Side-chain changes in an antibody against a DUF6883 protein

The target, a DUF6883 domain-containing protein from Cyanobacteriota: MTSPAQFDFAIAKAQYLFSSATKPGVGGDKQKFWREVMGFESPEAIREAILTQISLDLLRSVGQNDYGERYQAIILITRPSGVSWQIRTGWIVLFGEDIARFVTAVPQRFGRQQ

The starting antibody Fv: VH: QVQLVQSGAEVKKPGASVKVSCKAFGYTFTKYEVHWVRQAPGQGLEWVGWILPYLDMTNYAQKFQGRVTMTRDTSISTAYMELSRLRSDDTAVYYCAREDIDVPGLDIWGQGTMVTVSS VL: DIQMTQSPSSVSASVGDRVTIACRASESIRTHLNWYQQRPGKAPQLLIYAASKLASGVPSRFSGSGSGTDFTLTINSLQPEDFATYYCQQDVIFPLTFGGGTKLEIK

Modelled complex:
């Protein structure tokens, strides 16, 4: 069982976080948090913010699926506006690799235990 | 058995719209992305866009933005792609395909739906 | 957009041959490269994901290699069912893009 030694974050996963809804004005798309609450203006900025804060020592295994070992890490992202959130990031290490591949990220509520 | 089953072939005139369905069997529909990929006769593969059924979220290739709408009905495990203002160069086989959120690759494809646009 | 270029566009080979198919990305995609096989009249099928991982049920005579911009699909000891068109595809950035395809024909 090899511990991860590096990160891989495809920009497509940040485009996913930044994506618009299926219909104009439809609620529930991820762009509301990342664009409206956090003020990100591009997928590239989201990816850079996450990669700046992530480190290998933050990763905690949360079990396996059919393809690899899943990890999560909680990071703090603060924007120039001063808005700040804990972000729960999800990663997978495919069997036979030592690369933590980015899967998704969601806001973590402040003041709550994990 | 895991599979995606698409609606039947369509013949349309320029300016019309077409809506293709893609019904999922044998897996939890809301746990996978659904991509739409087309193939003009004798040509290669072209990505149209995707939908995440869990949140009804979409992303479209720029050339289709404003003409394509991807939706789903989670109660019947079905994704839809609607393409409007059809023109002759939209003639193609349209495929739906799924992707696991954790693992890259379009691992299950529908059988394809031929859409023919002719005057 | 990332352009994916496949070569050759077609190749003739005999059963038992070893064939390689190249795919080049217009900029680094690291290992975010998938390979598909499409038999005539059929939907594509996933062969390789993450540049080198075999999809479920794919015979071990198929292998993928490469990283960055240059990738190779290798088929060792061709079988009759391997005569098809092969596509590479990047998934590092939307829009997802495919190579133009390589048609593998029986000699």
């Amino acid at each position: 069982m090899t511990s991860p030694a590096q990160f891989d974050f495809a920009i497509a996963k940040a485009q996913y976080l930044f994506s618009s809804a299926t219909k104009p004005g439809v609620g529930g798309d991820k762009q509301k948090f990342w664009r409206e609450v956090m003020g990100f203006e591009s997928p590239e900025a989201i990816r850079e913010a996450i990669l700046t804060q992530i480190s290998l020592d933050l990763l905690r295994s949360v079990g396996q699926n059919d393809y690899g070992e899943r990890y999560q890490a909680i990071i703090l992202i603060t924007r120039p506006s001063g808005v700040s959130w804990q972000i729960r990031t999800g990663w997978i290490v495919l069997f036979g690799e030592d690369i933590a591949r980015f899967v998704t990220a969601v806001p973590q509520r402040f003041g709550r235990q994990q | 058995q895991v599979q995606l089953v698409q609606s039947g072939a369509e013949v349309k005139k320029p300016g019309a719209s077409v809506k293709v369905s893609c019904k999922a069997f044998g897996y939890t529909f809301t746990k996978y992305e659904v991509h739409w990929v087309r193939q003009a006769p004798g040509q290669g593969l072209e990505w149209v866009g995707w939908i995440l059924p869990y949140l009804d979220m979409t992303n479209y290739a720029q050339k289709f933005q404003g003409r394509v709408t991807m939706t789903r009905d989670t109660s019947i495990s079905t994704a839809y792609m609607e393409l409007s203002r059809l023109r002759s160069d939209d003639t193609a086989v349209y495929y739906c395909a799924r992707e696991d959120i954790d693992v890259p690759g379009l691992d299950i494809w529908g059988q394809g739906t031929m859409v023919t646009v002719s005057s | 957009d990332i352009q994916m270029t496949q070569s050759p566009s077609s190749v003739s080979a005999s059963v038992g041959d070893r064939v390689t198919i190249a795919c080049r990305a217009s900029e680094s995609i690291r290992t975010h490269l998938n390979w598909y096989q499409q038999r005539p009249g059929k939907a594509p099928q996933l062969l390789i994901y993450a540049a080198s991982k075999l999809a479920s049920g794919v015979p071990s005579r198929f292998s993928g290699s490469g990283s960055g911009t240059d990738f190779t699909l290798t088929i060792n000891s061709l079988q009759p069912e391997d005569f098809a068109t092969y596509y590479c595809q990047q998934d590092v950035i939307f829009p997802l893009t495919f190579g133009g395809g390589t048609k593998l024909e029986i000699k």

The site includes target D8 through A12, the helical K13, Q15 and Y16, the loop residue Y67, and the strand residues L94 and R101. Antibody residues are always marked heavy or light, and unmarked residues belong to the target. Numbering runs sequentially along each chain. Each step alters the working design, meaning the best so far. Every structure and outcome here is predicted, and none rests on a binding measurement.

Step 1. Problem: Judge heavy M57S + light H32I: does predicted binding drop? Solution: Yes, sharply. Light H32 hydrogen-bonds to D8 and lies against D8 and A10, while heavy M57 only grazes the area around Y16. The variant cannot be placed reliably. Isoleucine cannot make histidine's hydrogen bond, a plausible cost, though the two changes are not separated.

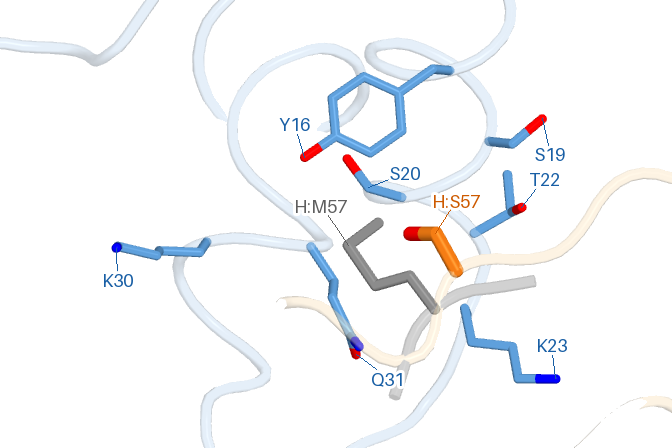
Heavy M57S near target Y16, S19, S20 and Q31, with the old side chain gray, the new one orange and target residues blue. Only one of the repeated predictions is pictured each time, with dashes for its possible hydrogen bonds; the text counts only contacts that most of the models share.

Step 2. Problem: If light A50L is made, does predicted binding suffer? Solution: Yes, badly. This CDR-L2 alanine sits just within reach of L94 and R101. Leucine may be too bulky for the gap, although there is no dependable model of the complex to confirm a clash.

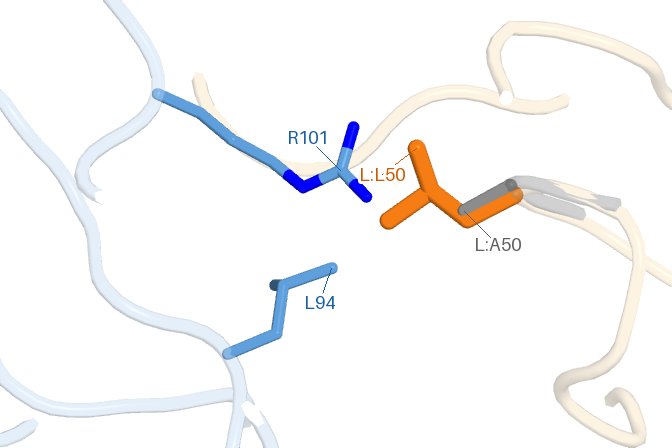
Light A50L, laid onto the earlier design's pose, beside target L94 and R101.

Step 3. Problem: Categorise heavy D56G + light V92S: is it predicted to enhance, reduce or preserve affinity? Solution: To reduce it. Light V92 rests on A10, and its backbone hydrogen-bonds to those of I11 and A12. Heavy D56 has no lasting contact. The new pose is uncertain, but serine probably gives up useful nonpolar packing. Either change could contribute.

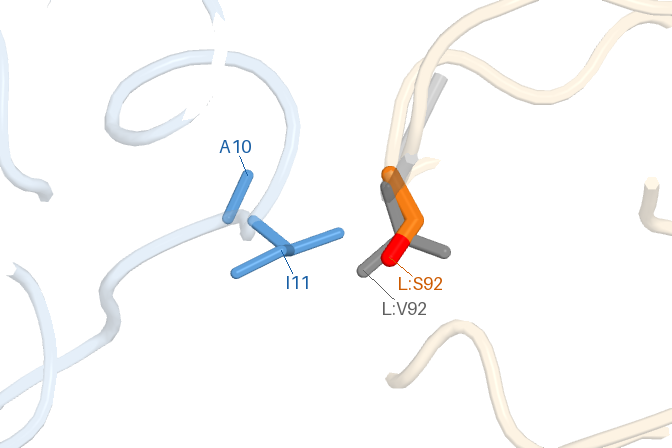
Light V92S with target A10 and I11.

Step 4. Problem: Is light V92M predicted to bind worse than the working design? Solution: Yes, worse. Methionine is also nonpolar, yet the variant finds no clear placement. Valine's compact, branched shape may better fit A10 and support the backbone pairing with I11 and A12.

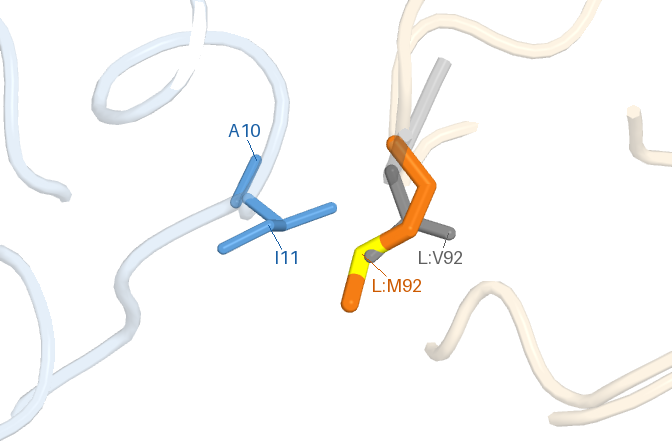
Light V92M with target A10 and I11.

Step 5. Problem: Judge heavy T30K: does modelled binding drop? Solution: Yes, it drops. This CDR-H1 threonine makes no persistent contact with the target, and the lysine variant's position is unresolved. The contacts do not explain the loss.

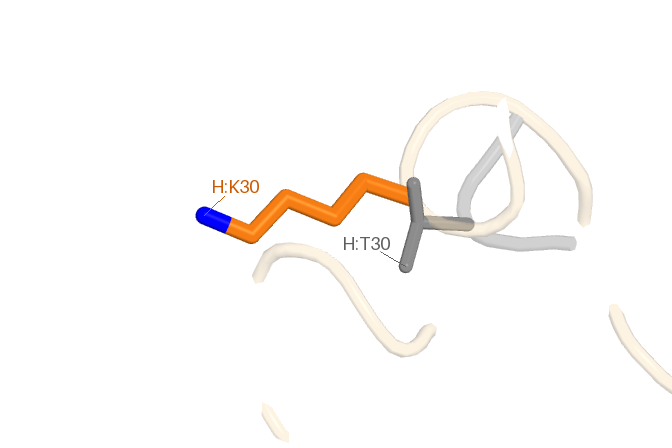
Heavy T30K, with no target residue close enough to draw.

Step 6. Problem: If heavy V103G is made, does predicted binding suffer? Solution: No, it improves greatly, and the variant becomes the working design. In CDR-H3, valine presses against Y67, whereas glycine only brushes it. Heavy D100 now meets Y67, and heavy I101 gains packing with target V103 and T104 while losing its backbone hydrogen bond to K13. Glycine's small size and flexibility seem to let its neighbours settle against the target.

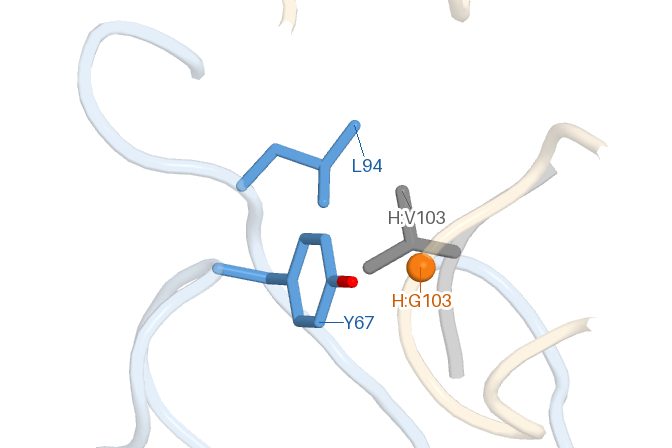
Heavy V103G with target Y67 and L94.

Step 7. Problem: Categorise heavy L52V + heavy G103D: is predicted affinity higher, lower or unchanged? Solution: Much lower. Beforehand, heavy L52 leans on Y16 and heavy G103 skims Y67. Afterwards, no trustworthy pose emerges. Valine may fall short of Y16, or aspartate may bring bulk and charge into a tight part of the loop.

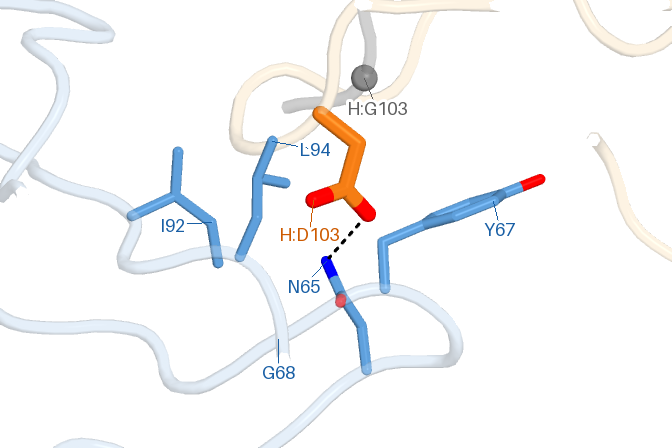
Heavy G103D among target N65, Y67, I92 and L94.

Step 8. Problem: Is light Y49V expected to bind worse than the working design? Solution: Yes, worse. Although it is a framework residue, the tyrosine lies against Y67, a contact valine does not keep. Heavy I101 also leaves target V103, and the salt bridges from heavy D102 to R70 and light K53 to E97 disappear. The ring probably helps brace the nearby loops.

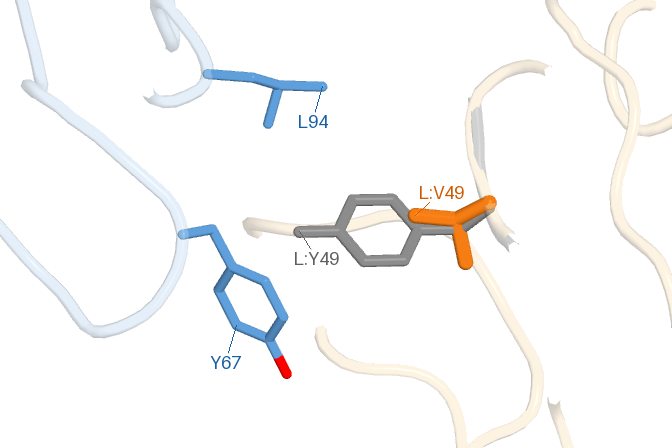
Light Y49V with target Y67 and L94.

Step 9. Problem: Judge light T31E + light K53F: does computed binding drop? Solution: Yes, steeply. Light T31 hydrogen-bonds to R101, while light K53 bonds to the F95 backbone and forms a salt bridge with E97. Phenylalanine can do neither of lysine's jobs. Glutamate could in principle pair with R101, but the variant has no reliable pose, and each change's share is unknown.

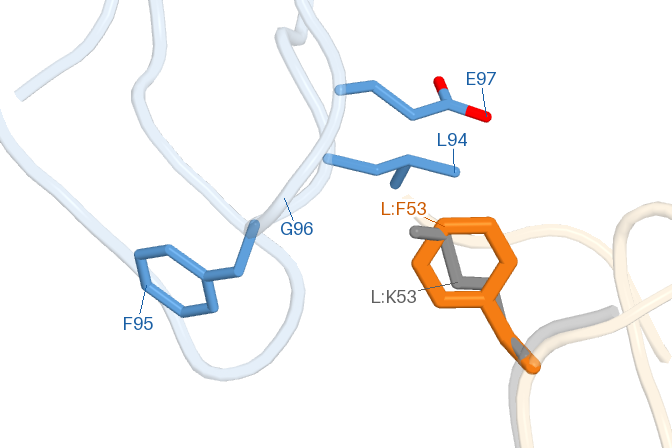
Light K53F beside target L94, F95, G96 and E97.

Step 10. Problem: If light H32A + light V92L is made, does predicted binding suffer? Solution: Yes, severely. Alanine cannot supply histidine's hydrogen bond to D8, and leucine alters the shape that rests on A10. Both may loosen the hold on the same target segment, though the complex is too uncertain to show how.

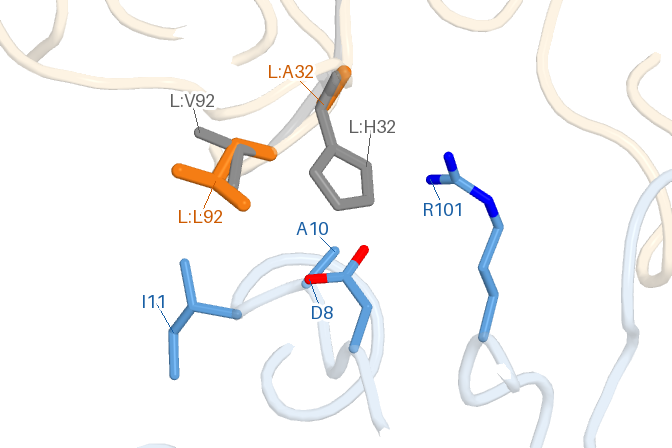
Light H32A + light V92L with target D8, A10, I11 and R101.

Step 11. Problem: Categorise heavy E33S + heavy D56G: affinity-enhancing, affinity-reducing or affinity-neutral? Solution: Predicted to be affinity-enhancing, so both changes join the working design. Heavy E33 hardly meets Y16, whereas serine sits against it and forms a hydrogen bond. Heavy H35 and heavy E99 also gain hydrogen bonds to Y16, and heavy M57 settles on S19. Heavy I101 loses T104, and heavy D102 loses its bridge to R70. The smaller, neutral serine plausibly admits Y16 into a polar pocket. Heavy position 56 still lacks a lasting contact, but an indirect contribution remains possible.

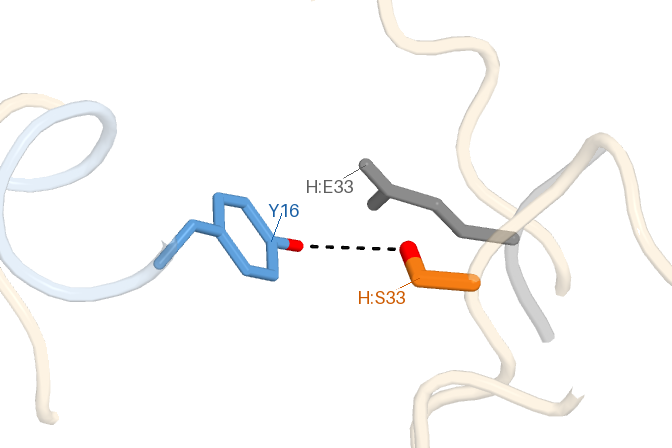
Heavy E33S with target Y16.

Step 12. Problem: Is light V92R predicted to bind worse than the working design? Solution: Yes, worse. Arginine keeps the A10 packing and the backbone bonds, but places a positive charge near R47. Repulsion may contribute, even though light R30 sheds its own close approach to R47 and gains packing with D8.

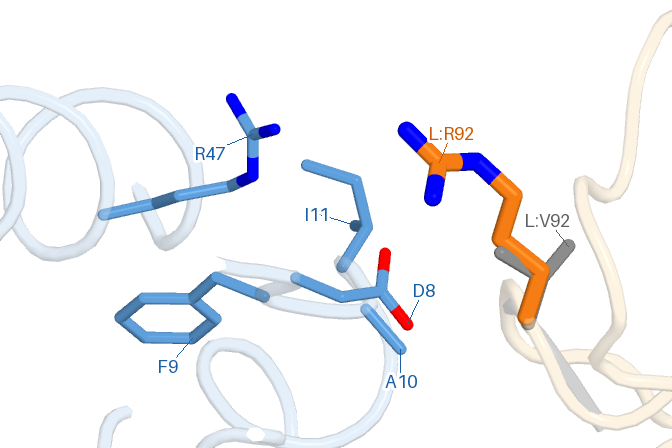
Light V92R with target D8, A10, I11 and R47.

Step 13. Problem: Judge heavy D100E: does predicted binding drop? Solution: No, it holds steady, and the working design keeps aspartate. The longer glutamate stays against Y67 and adds a hydrogen bond to it. Heavy P104 also reaches Y67 and heavy M57 reaches S20, but light Y49 loses Y67. The gains and the loss appear to cancel.

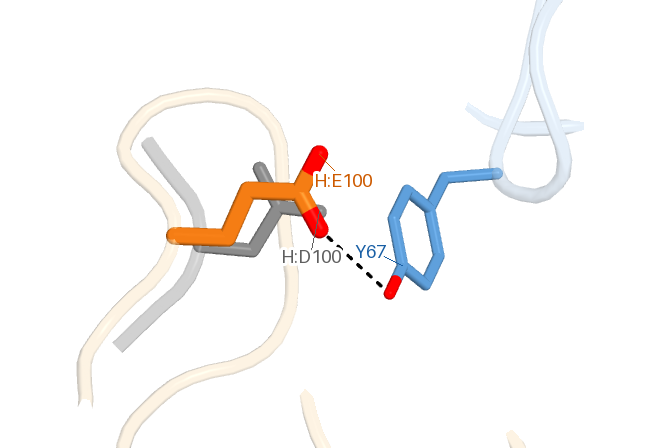
Heavy D100E with target Y67.

Step 14. Problem: If light H32Y + light F94S is made, does modelled binding suffer? Solution: Yes, it suffers. Tyrosine reproduces histidine's contacts with D8 and A10. Serine keeps the backbone hydrogen bond to Q15 but loses phenylalanine's packing with A12, Q15 and Y16. Among other shifts, heavy S33 lets go of Y16. The missing ring is the likelier cause, though it is not tested alone.

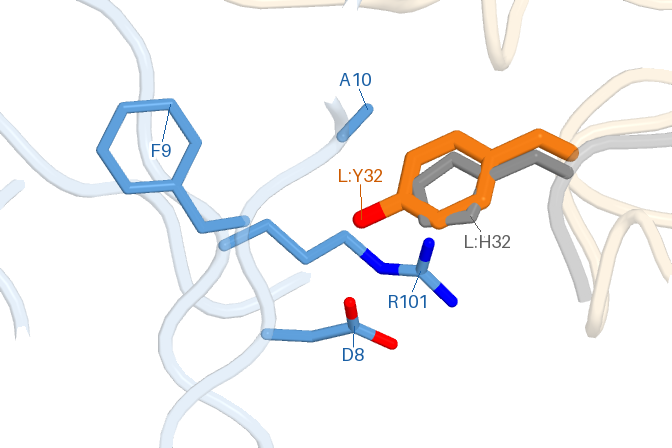
Light H32Y with target D8, F9, A10 and R101.

Step 15. Problem: Categorise heavy W50I + heavy Y54D: is predicted affinity higher, lower or unchanged? Solution: About unchanged, and neither change is kept. Isoleucine loses tryptophan's contact with Y16, while heavy position 54 has no stable contact in either form. Heavy S33 and heavy H35 also lose their hydrogen bonds to Y16. The contacts do not explain why this is tolerated.

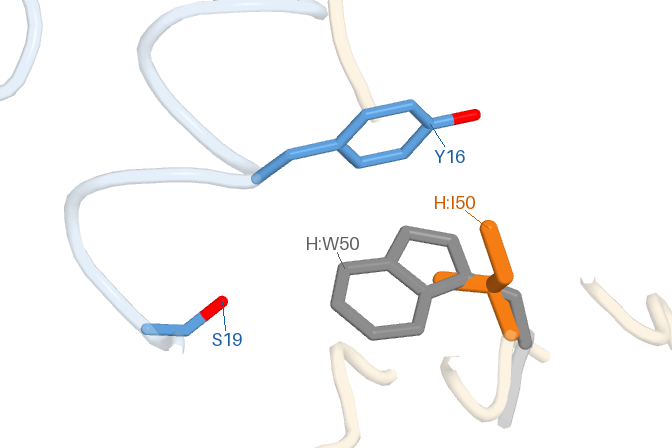
Heavy W50I with target Y16 and S19.

Step 16. Problem: Is heavy L52K + light D91I expected to bind worse than the working design? Solution: Yes, worse. Lysine lies against Y16 as leucine does, and light position 91 stays at the fringe of A10 and A12. Heavy P104 gains contact with Y67, but heavy S33 and heavy H35 lose their bonds to Y16. Since step 15 tolerates that loss, the altered charges may matter as well.

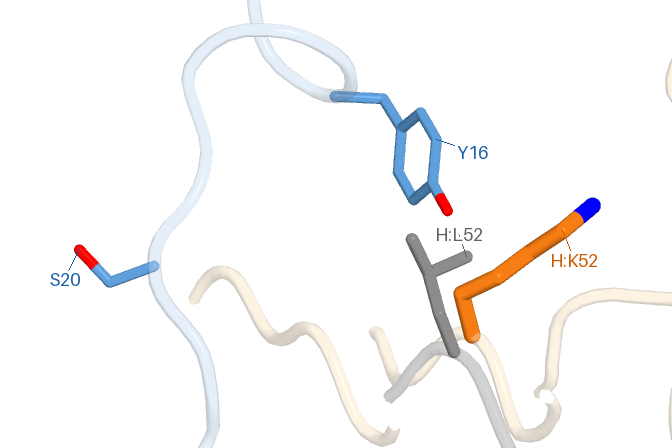
Heavy L52K with target Y16 and S20.

Step 17. Problem: Judge heavy I101L: does computed binding drop? Solution: No, it stays level, and isoleucine is retained. The hydrogen bond to K13 survives, as suits a bond made through the backbone. Leucine loses the packing with target V103 and heavy D102 leaves I92, while heavy M57 gains S20. The exact branching here seems to matter little.

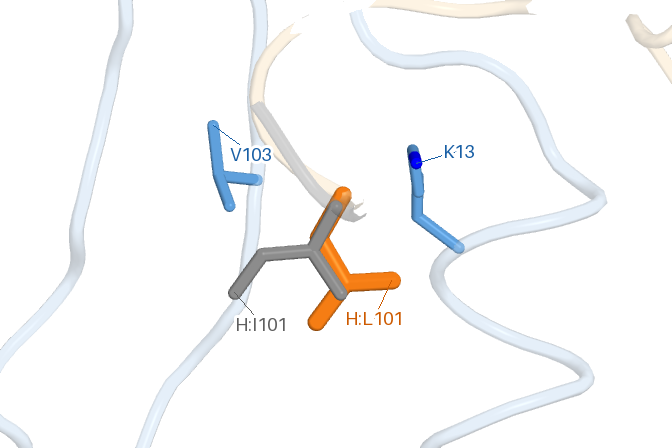
Heavy I101L with target K13 and V103.

Step 18. Problem: If heavy G103V is made, does predicted binding suffer? Solution: Yes, it suffers. Valine restores firmer contact with Y67, but heavy S33 and heavy H35 lose their hold on Y16. As in step 6, a side chain here seems to compromise the fit elsewhere.

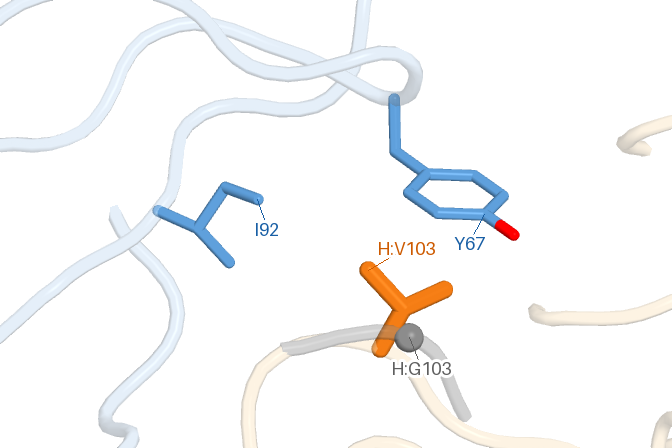
Heavy G103V with target Y67 and I92.

The best design overall comes from step 11 and carries heavy E33S + heavy D56G + heavy V103G. It is predicted to bind far better than the start, and its interface is modelled with confidence.

Its sequence: VH: QVQLVQSGAEVKKPGASVKVSCKAFGYTFTKYSVHWVRQAPGQGLEWVGWILPYLGMTNYAQKFQGRVTMTRDTSISTAYMELSRLRSDDTAVYYCAREDIDGPGLDIWGQGTMVTVSS VL: DIQMTQSPSSVSASVGDRVTIACRASESIRTHLNWYQQRPGKAPQLLIYAASKLASGVPSRFSGSGSGTDFTLTINSLQPEDFATYYCQQDVIFPLTFGGGTKLEIK

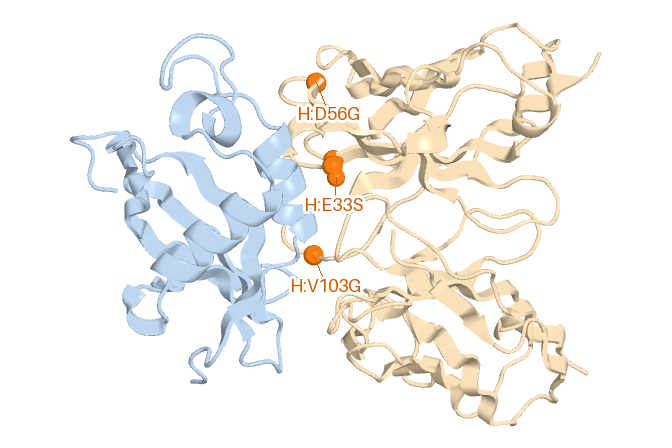
The whole final complex, with the target pale blue, the antibody pale orange and side chains that differ from the start as orange spheres.

On the heavy chain, the predictions favor making room for the target's tyrosines. Glycine at heavy 103 suits the loop beside Y67. A small polar serine at heavy 33, tested only with heavy D56G, joins heavy H35 and heavy E99 in hydrogen-bonding to Y16, while heavy L52 and light F94 supply nonpolar packing. Conservative swaps at heavy 100 and heavy 101 are tolerated.

On the light chain, they favor compact valine at light 92 against A10, a hydrogen-bonding ring at light 32 for D8, an aromatic side chain at light 49 against Y67, and lysine at light 53 facing E97. The evidence for light 32, 53 and 94 and for heavy 52 comes only from paired changes. The predictions argue against bulk at light 50 or heavy 103, and against added positive charge near R47.